Shaping a minibinder against an annelid calponin-homology domain

A leucine sits near the start of a helix, its greasy side chain available to a partner, with a proline just before it and acidic residues a turn or two further on. This is our site, on a calponin-homology (CH) domain-containing protein from Annelida. Every structure and outcome here is a computational prediction, with no experimental measurement behind it.

Here is the target: MANYKAKKAGMNLAEQKKLDEKYDQEEKNGTPERVMVWLNEVLGSDHPKCINSTWRKLQYWMRDGVLLCKFVNKLREAAGQAPVKFQGNAHIPLVAMDNIEAFNKAAVEYGLDSSFTFSSQDLYDGQKAAFCKVIICLHQLGLIANSKSFAPAYKEAS

And here is the starting minibinder, a helical chain of 73 residues: SEEEKEEKELLKRLEALYFNATPEEQKQIFQLMKEVKEAYKKAGKKGNPKVRIALLKELNEKVKKFLKENRQQ

That leucine is the target's L94. With I92, P93, V95 and M97 it forms a hydrophobic patch, bordered by H91, the acidic D98 and E101, and a nearby helix carrying Q121, Y124 and D125. The binder's first helix lies by H91 and I92, while its second runs across the patch. In each round we change the binder and compare it with the baseline, the best design so far.

We begin with A21M. The binder's A21 lies in a loop and has no lasting contact with the target. The variant is expected to be a stronger binder, and it becomes the baseline. The methionine makes no lasting contact either, but the binder shifts its position. Its Y18 now reaches the target's I92, its R52 forms a salt bridge with D98, and its L59 meets L94, which Y40 lets go. The benefit is probably indirect, coming from this new seating.

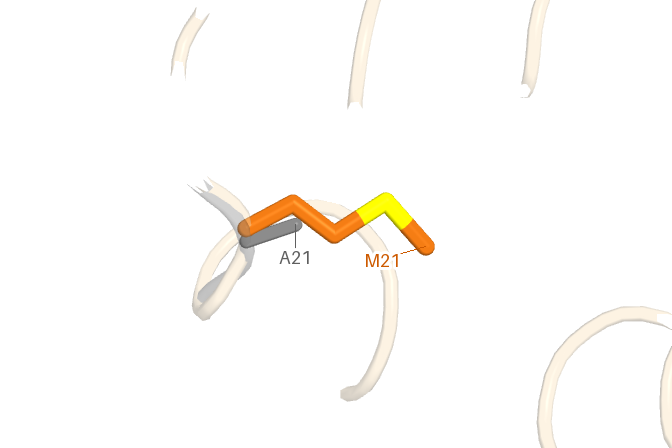
A21M, with the old binder laid onto the new pose, the old side chain gray and the new one orange; target residues, blue in these close-ups, are too distant to be drawn here. Each close-up shows one of several predicted models, with close polar atoms joined by dashes; the discussion ignores those that don't recur across predictions.

Next come L14I and Y18A, both in the first helix. The binder's L14 rests on the target's I92, and Y18 covers I92 and P93. We expect a much weaker binder from this pair, so the baseline stays. The variant cannot be placed on the target with confidence. Losing the tyrosine's broad ring is a plausible cause, though the change at 14 may contribute.

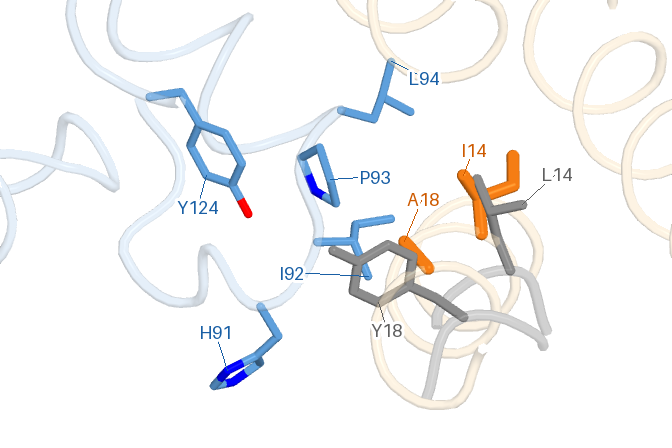
L14I and Y18A laid onto the earlier pose, by target residues H91, I92, P93, L94 and Y124.

Round three combines E7K and F19D in the same helix. The binder's E7 only grazes the target's Q87, while F19 lies against H91. This design is expected to be a stronger binder, and we carry both substitutions forward. K7 has no persistent contact, and D19 forms a hydrogen bond to H91. A polar side chain may suit this edge of the site, but we cannot divide the credit between the two changes.

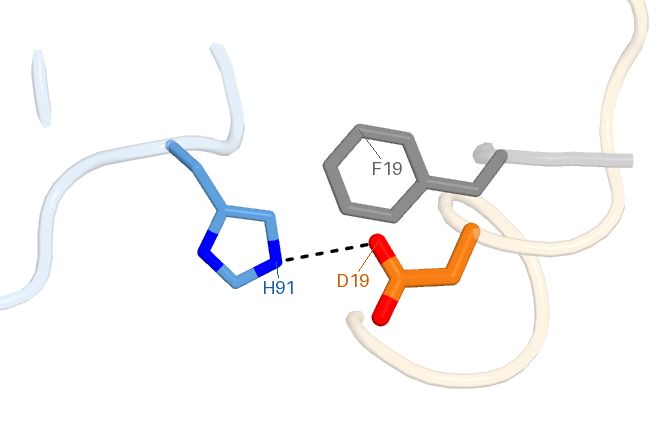
F19D beside the target's H91.

Now take L32I with R52K. L32, in the binder's second helix, does not engage the target; R52, in the third, pairs with the target's D98. The prediction is a weaker binder, and we keep neither. I32 stays out of contact and K52 retains the salt bridge, so the contacts do not explain the loss. Lysine may hold the acid less well than arginine, or isoleucine may sit less comfortably in the helix.

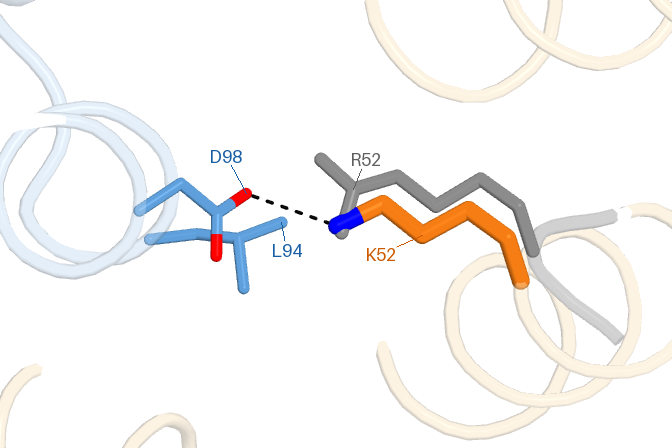
R52K with the target's L94 and D98.

Round five brings E38D, in the second helix, and K45L, in the following loop. Neither old residue is in regular contact with the baseline's partner, the CH domain. The result is expected to be a stronger binder, and both substitutions join the baseline. The new residues do not engage the target either, and the binder loses L11's contact with V95 and K41's salt bridge to E101. The contacts leave this gain unexplained.

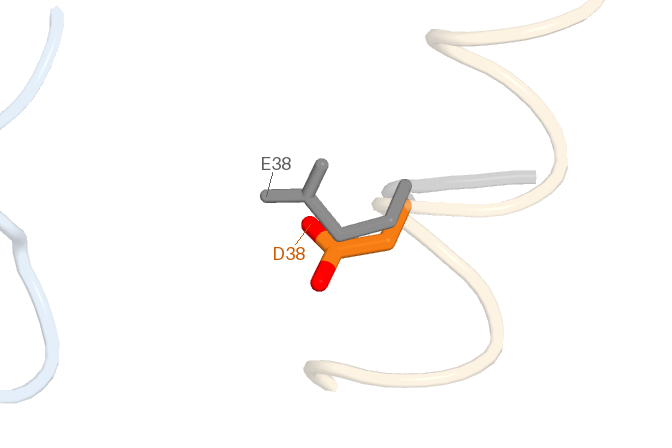
E38D, with no target residue near enough to be drawn.

Back in the first helix, we try L14M and E15V. The binder's L14 touches the target's I92, and E15 lies along H91 and I92. A weaker binder is expected, so we set the pair aside. Both new residues keep those partners, although the binder's K34 loses touch with Q121. Perhaps the fit is poorer, or valine's low preference for helices matters.

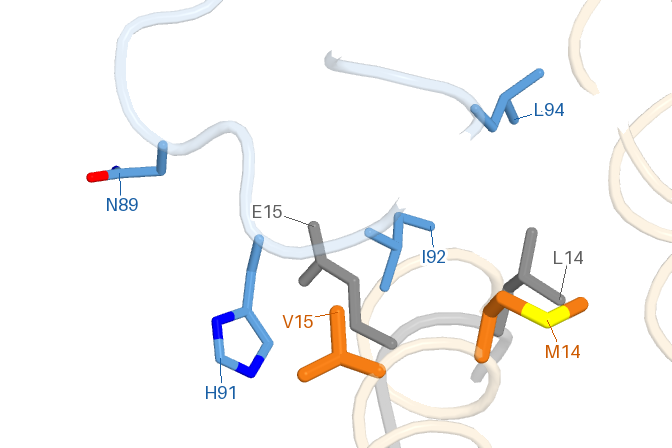
L14M and E15V near the target's N89, H91, I92 and L94.

Round seven is K37F alone. The binder's K37, in the second helix, lays its carbon chain on the target's L94 and M97 and forms salt bridges with D98 and E101. The variant is expected to be a weaker binder and is dropped. Phenylalanine touches the same residues but offers the acids no charge. Elsewhere, the binder's K41 picks up E101 and L11 regains V95, while F30 loses M97 and M33 loses L94. Lysine probably suits this spot because it serves both the greasy patch and its acidic border.

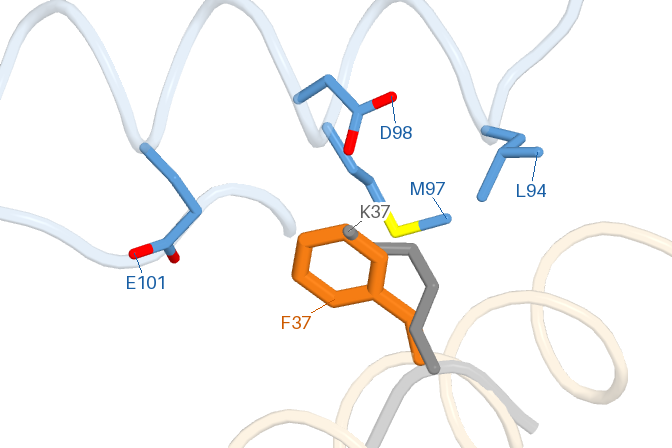
K37F against the target's L94, M97, D98 and E101.

We move to the third helix for L59F. The binder's L59 sits against the target's L94. Here we expect a far weaker binder, and the leucine stays. The phenylalanine still touches L94, so no partner is lost. Its larger, rigid ring may fit badly between the binder's helices and the target.

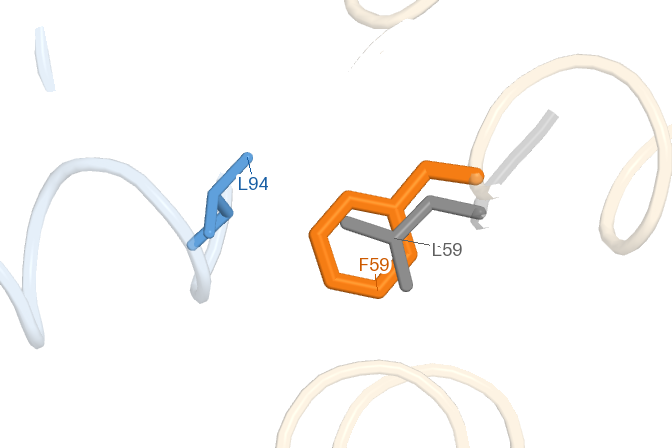
L59F next to the target's L94.

Round nine pairs Y18N with R52F. In the baseline, Y18 spreads over the target's H91, I92 and P93, and R52 bridges to D98. This is expected to be a much weaker binder, and we discard it. No reliable binding arrangement emerges. Asparagine cannot supply the ring's surface, and phenylalanine cannot pair with an acid; either loss, or both, could be responsible.

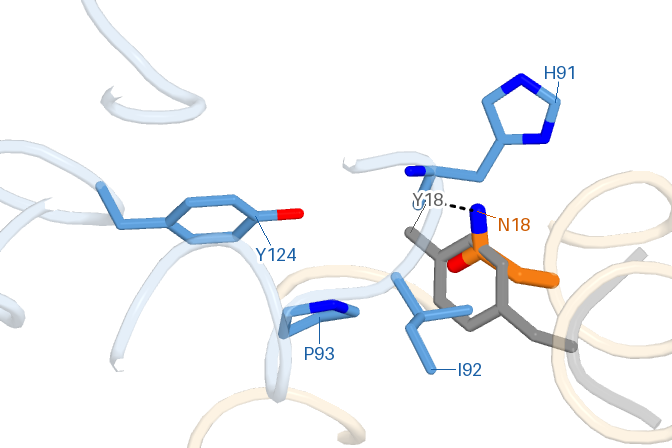
Y18N by the target's H91, I92, P93 and Y124.

K37F returns, now with K62L. The binder's K37 spans the target's L94, M97, D98 and E101, while K62, in the third helix, has no stable contact. The prediction is a far weaker binder, leaving the baseline unchanged. F37 lies on M97, D98 and E101, without the salt bridges or L94. The binder's K41 pairs with E101, and F66 meets the target's Y4. Since the drop exceeds that for K37F alone, K62L seems to add a cost, although L62 stays off the target.

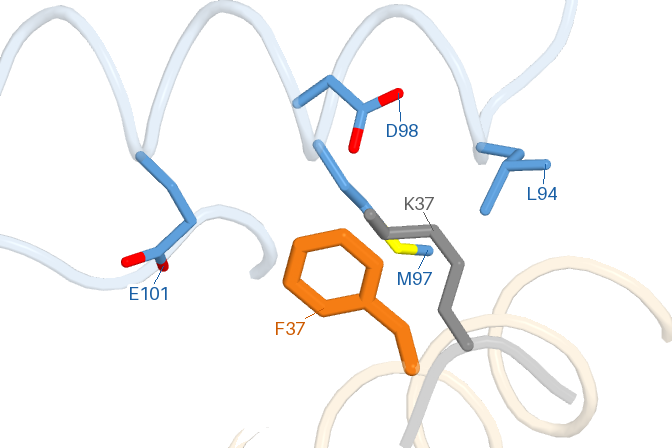
K37F, from the variant also carrying K62L, with the target's L94, M97, D98 and E101.

Round eleven makes L14K and K34Y. The binder's L14 leans on the target's I92, and K34, in the second helix, lies along M97 and Q121. We expect a much weaker binder and keep neither substitution. Its position on the target is uncertain. A charge beside the nonpolar I92 could be costly, as could a bulky ring replacing a flexible lysine.

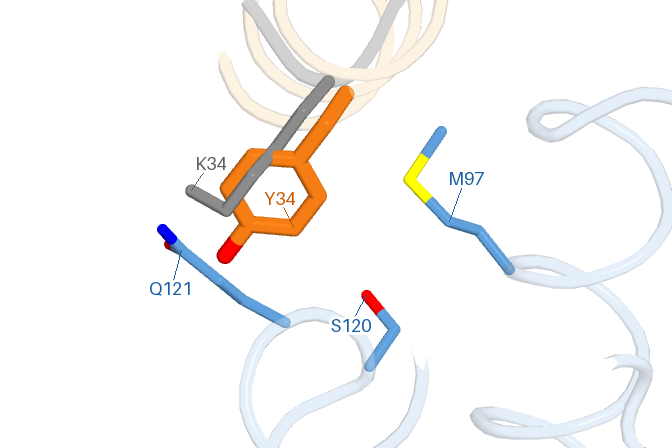
K34Y laid onto the earlier pose, near the target's M97, S120 and Q121.

Next we put in two leucines, E15L and Y18L. Both old residues touch the target's H91 and I92, and Y18 also reaches P93. This variant is expected to be a far weaker binder, so the baseline holds. Again there is no trustworthy placement. Hydrophobicity alone appears insufficient here, and the flat ring at 18 may matter, though it has only been replaced alongside another change.

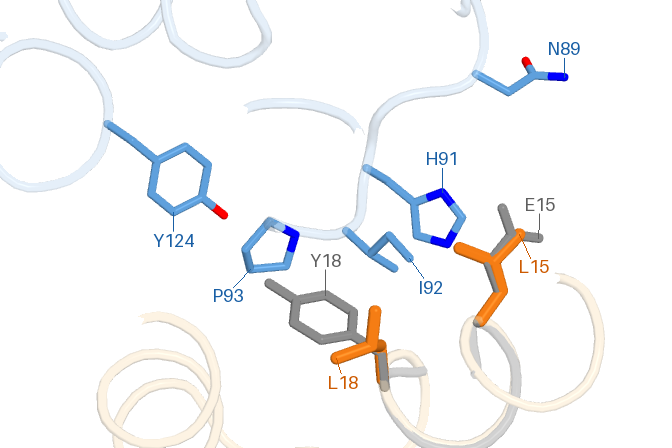
E15L and Y18L laid onto the earlier pose, by the target's N89, H91, I92, P93 and Y124.

Round thirteen is F30D. The binder's F30, in the second helix, nestles among the target's P93, M97, Q121, Y124 and D125. A much weaker binder is expected, and F30 is retained. The model finds no convincing way to seat the variant. Aspartate probably leaves the ring's space unfilled while bringing a negative charge close to D125.

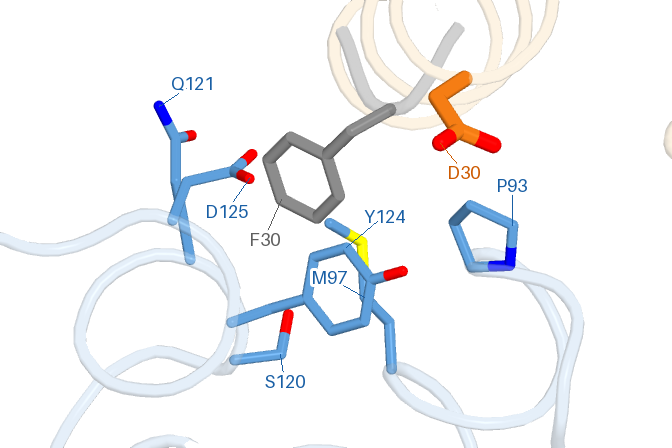
F30D among the target's P93, M97, S120, Q121, Y124 and D125.

We revisit the binder's L59, which touches the target's L94, with L59I. This is expected to be about as strong a binder as the baseline, which we keep. Isoleucine preserves the contact with L94. Set beside the phenylalanine result, this suggests that size matters here more than where the side chain branches.

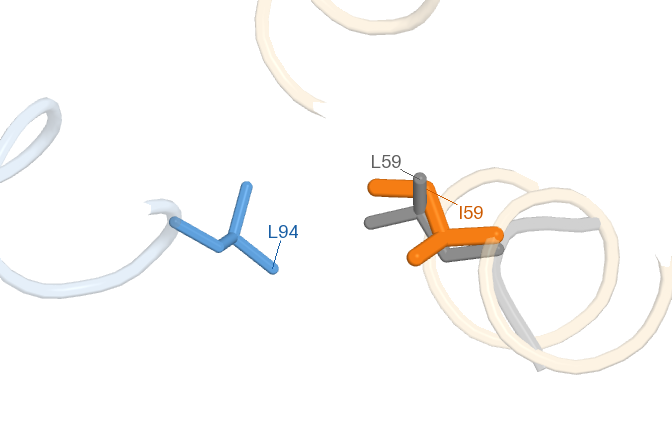
L59I by the target's L94, with the old binder laid onto the new pose.

Round fifteen joins K34L and L55I. The binder's K34 contacts the target's M97 and Q121, and L55, in the third helix, just brushes L94. We expect a weaker binder, so neither goes forward. Both replacements keep their partners, and the binder's R52 additionally touches L94. These contacts give no clear reason for the decline.

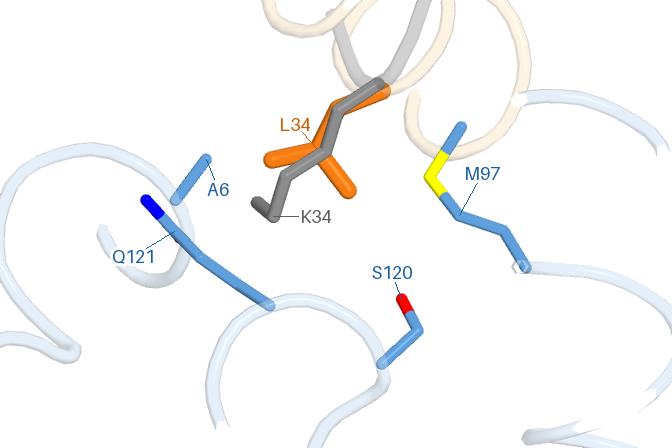
K34L with the target's A6, M97, S120 and Q121.

Now consider F30M with K37L. The binder's F30 sits between the target's P93 and M97 and the helix bearing Y124, while K37 reaches across L94 and M97 to D98 and E101. The pair is expected to make a far weaker binder and is not adopted. No dependable complex is predicted. Both replacements are hydrophobic, but giving up an aromatic ring and a positive charge together probably removes too much.

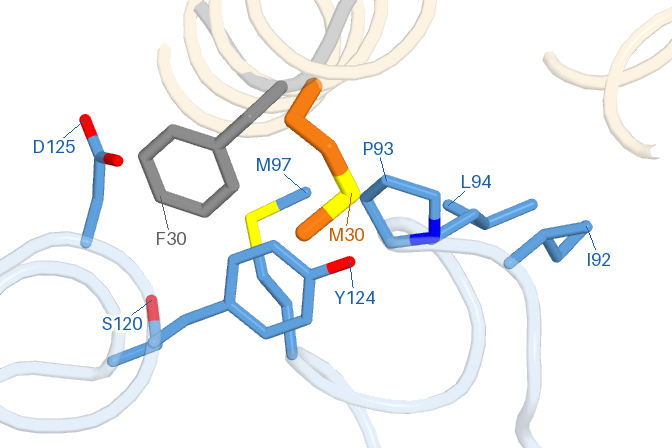
F30M laid onto the earlier pose, among the target's I92, P93, L94, M97, S120, Y124 and D125.

Round seventeen tries M33F and R52K. The binder's M33, in the second helix, rests on the target's P93 and L94, and R52 pairs with D98. The prediction is a much weaker binder, and the baseline stands. F33 and K52 both preserve those contacts. A rigid ring may crowd the space where methionine can bend, but R52K also appeared in an earlier weaker design, so we cannot blame M33F alone.

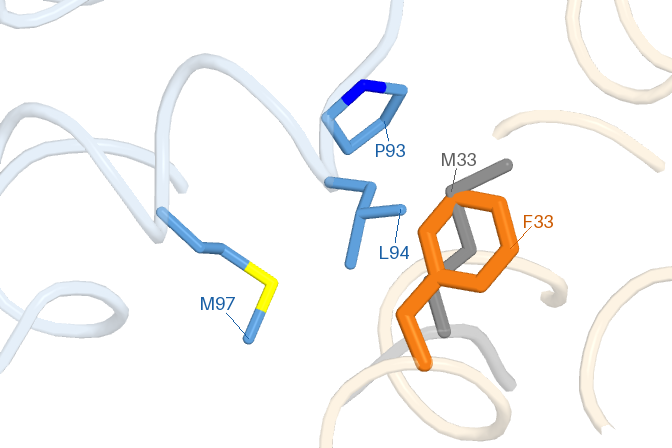
M33F against the target's P93, L94 and M97.

We turn to D19T, where the binder's D19 is hydrogen-bonded to the target's H91. The variant is expected to be a binder of similar strength, and we stay with aspartate. Threonine makes no lasting target contact, while the binder's R52 gains one with L94. The hydrogen bond therefore looks dispensable, and may not be why round three helped.

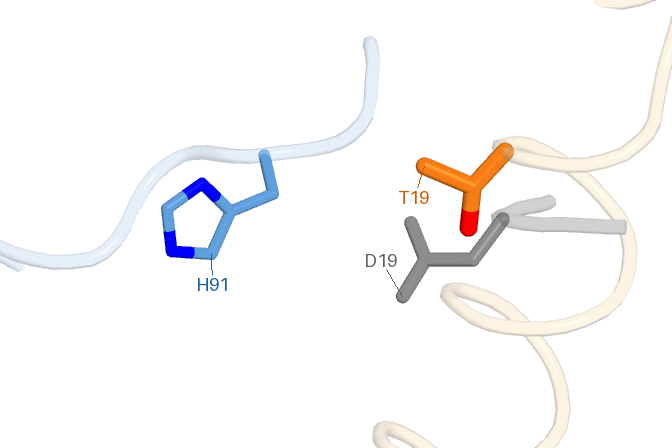
D19T beside the target's H91.

The best design overall comes from round five and carries E7K, F19D, A21M, E38D and K45L. It is expected to be a far stronger binder than the start, and its interface is modelled with confidence. Of those substitutions, only F19D is in steady contact with the target.

Here is its sequence: SEEEKEKKELLKRLEALYDNMTPEEQKQIFQLMKEVKDAYKKAGLKGNPKVRIALLKELNEKVKKFLKENRQQ

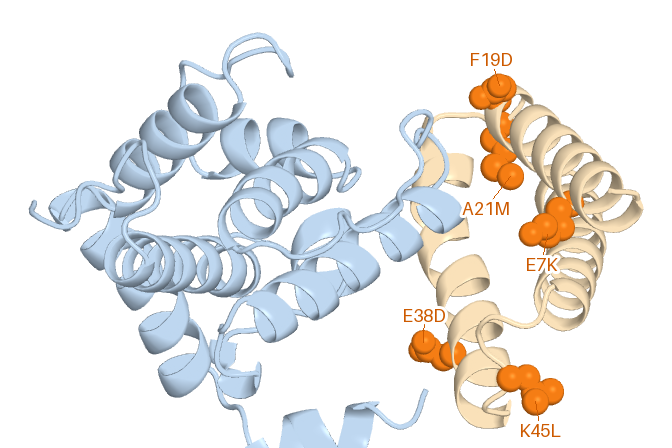
The whole final complex, with the target pale blue, the binder pale orange, and side chains that differ from the start as orange spheres.

So what does this target want? The predictions favor a fitted hydrophobic surface with positive charge along its acidic border. On the binder, that means an aromatic F30 against the target's P93, M97 and Y124, and a medium-sized aliphatic residue, leucine or isoleucine, at 59 against L94. It means lysine at 37 to cover the patch and reach D98 and E101. With less certainty, because they were changed only in pairs, the predictions also favor the binder's Y18 over H91, I92 and P93, L14 and E15 beside I92, a flexible M33 on P93 and L94, K34 along M97 and Q121, and R52 facing D98. At 19, aspartate and threonine do about equally well.

The predictions argue against an acid at 30, a ring at 59, losing the charge at 37, and probably any shrinking of 18. Keeping the same contacts does not guarantee the same predicted strength, and positions away from the interface deserve attention too, since they may change how the whole binder sits.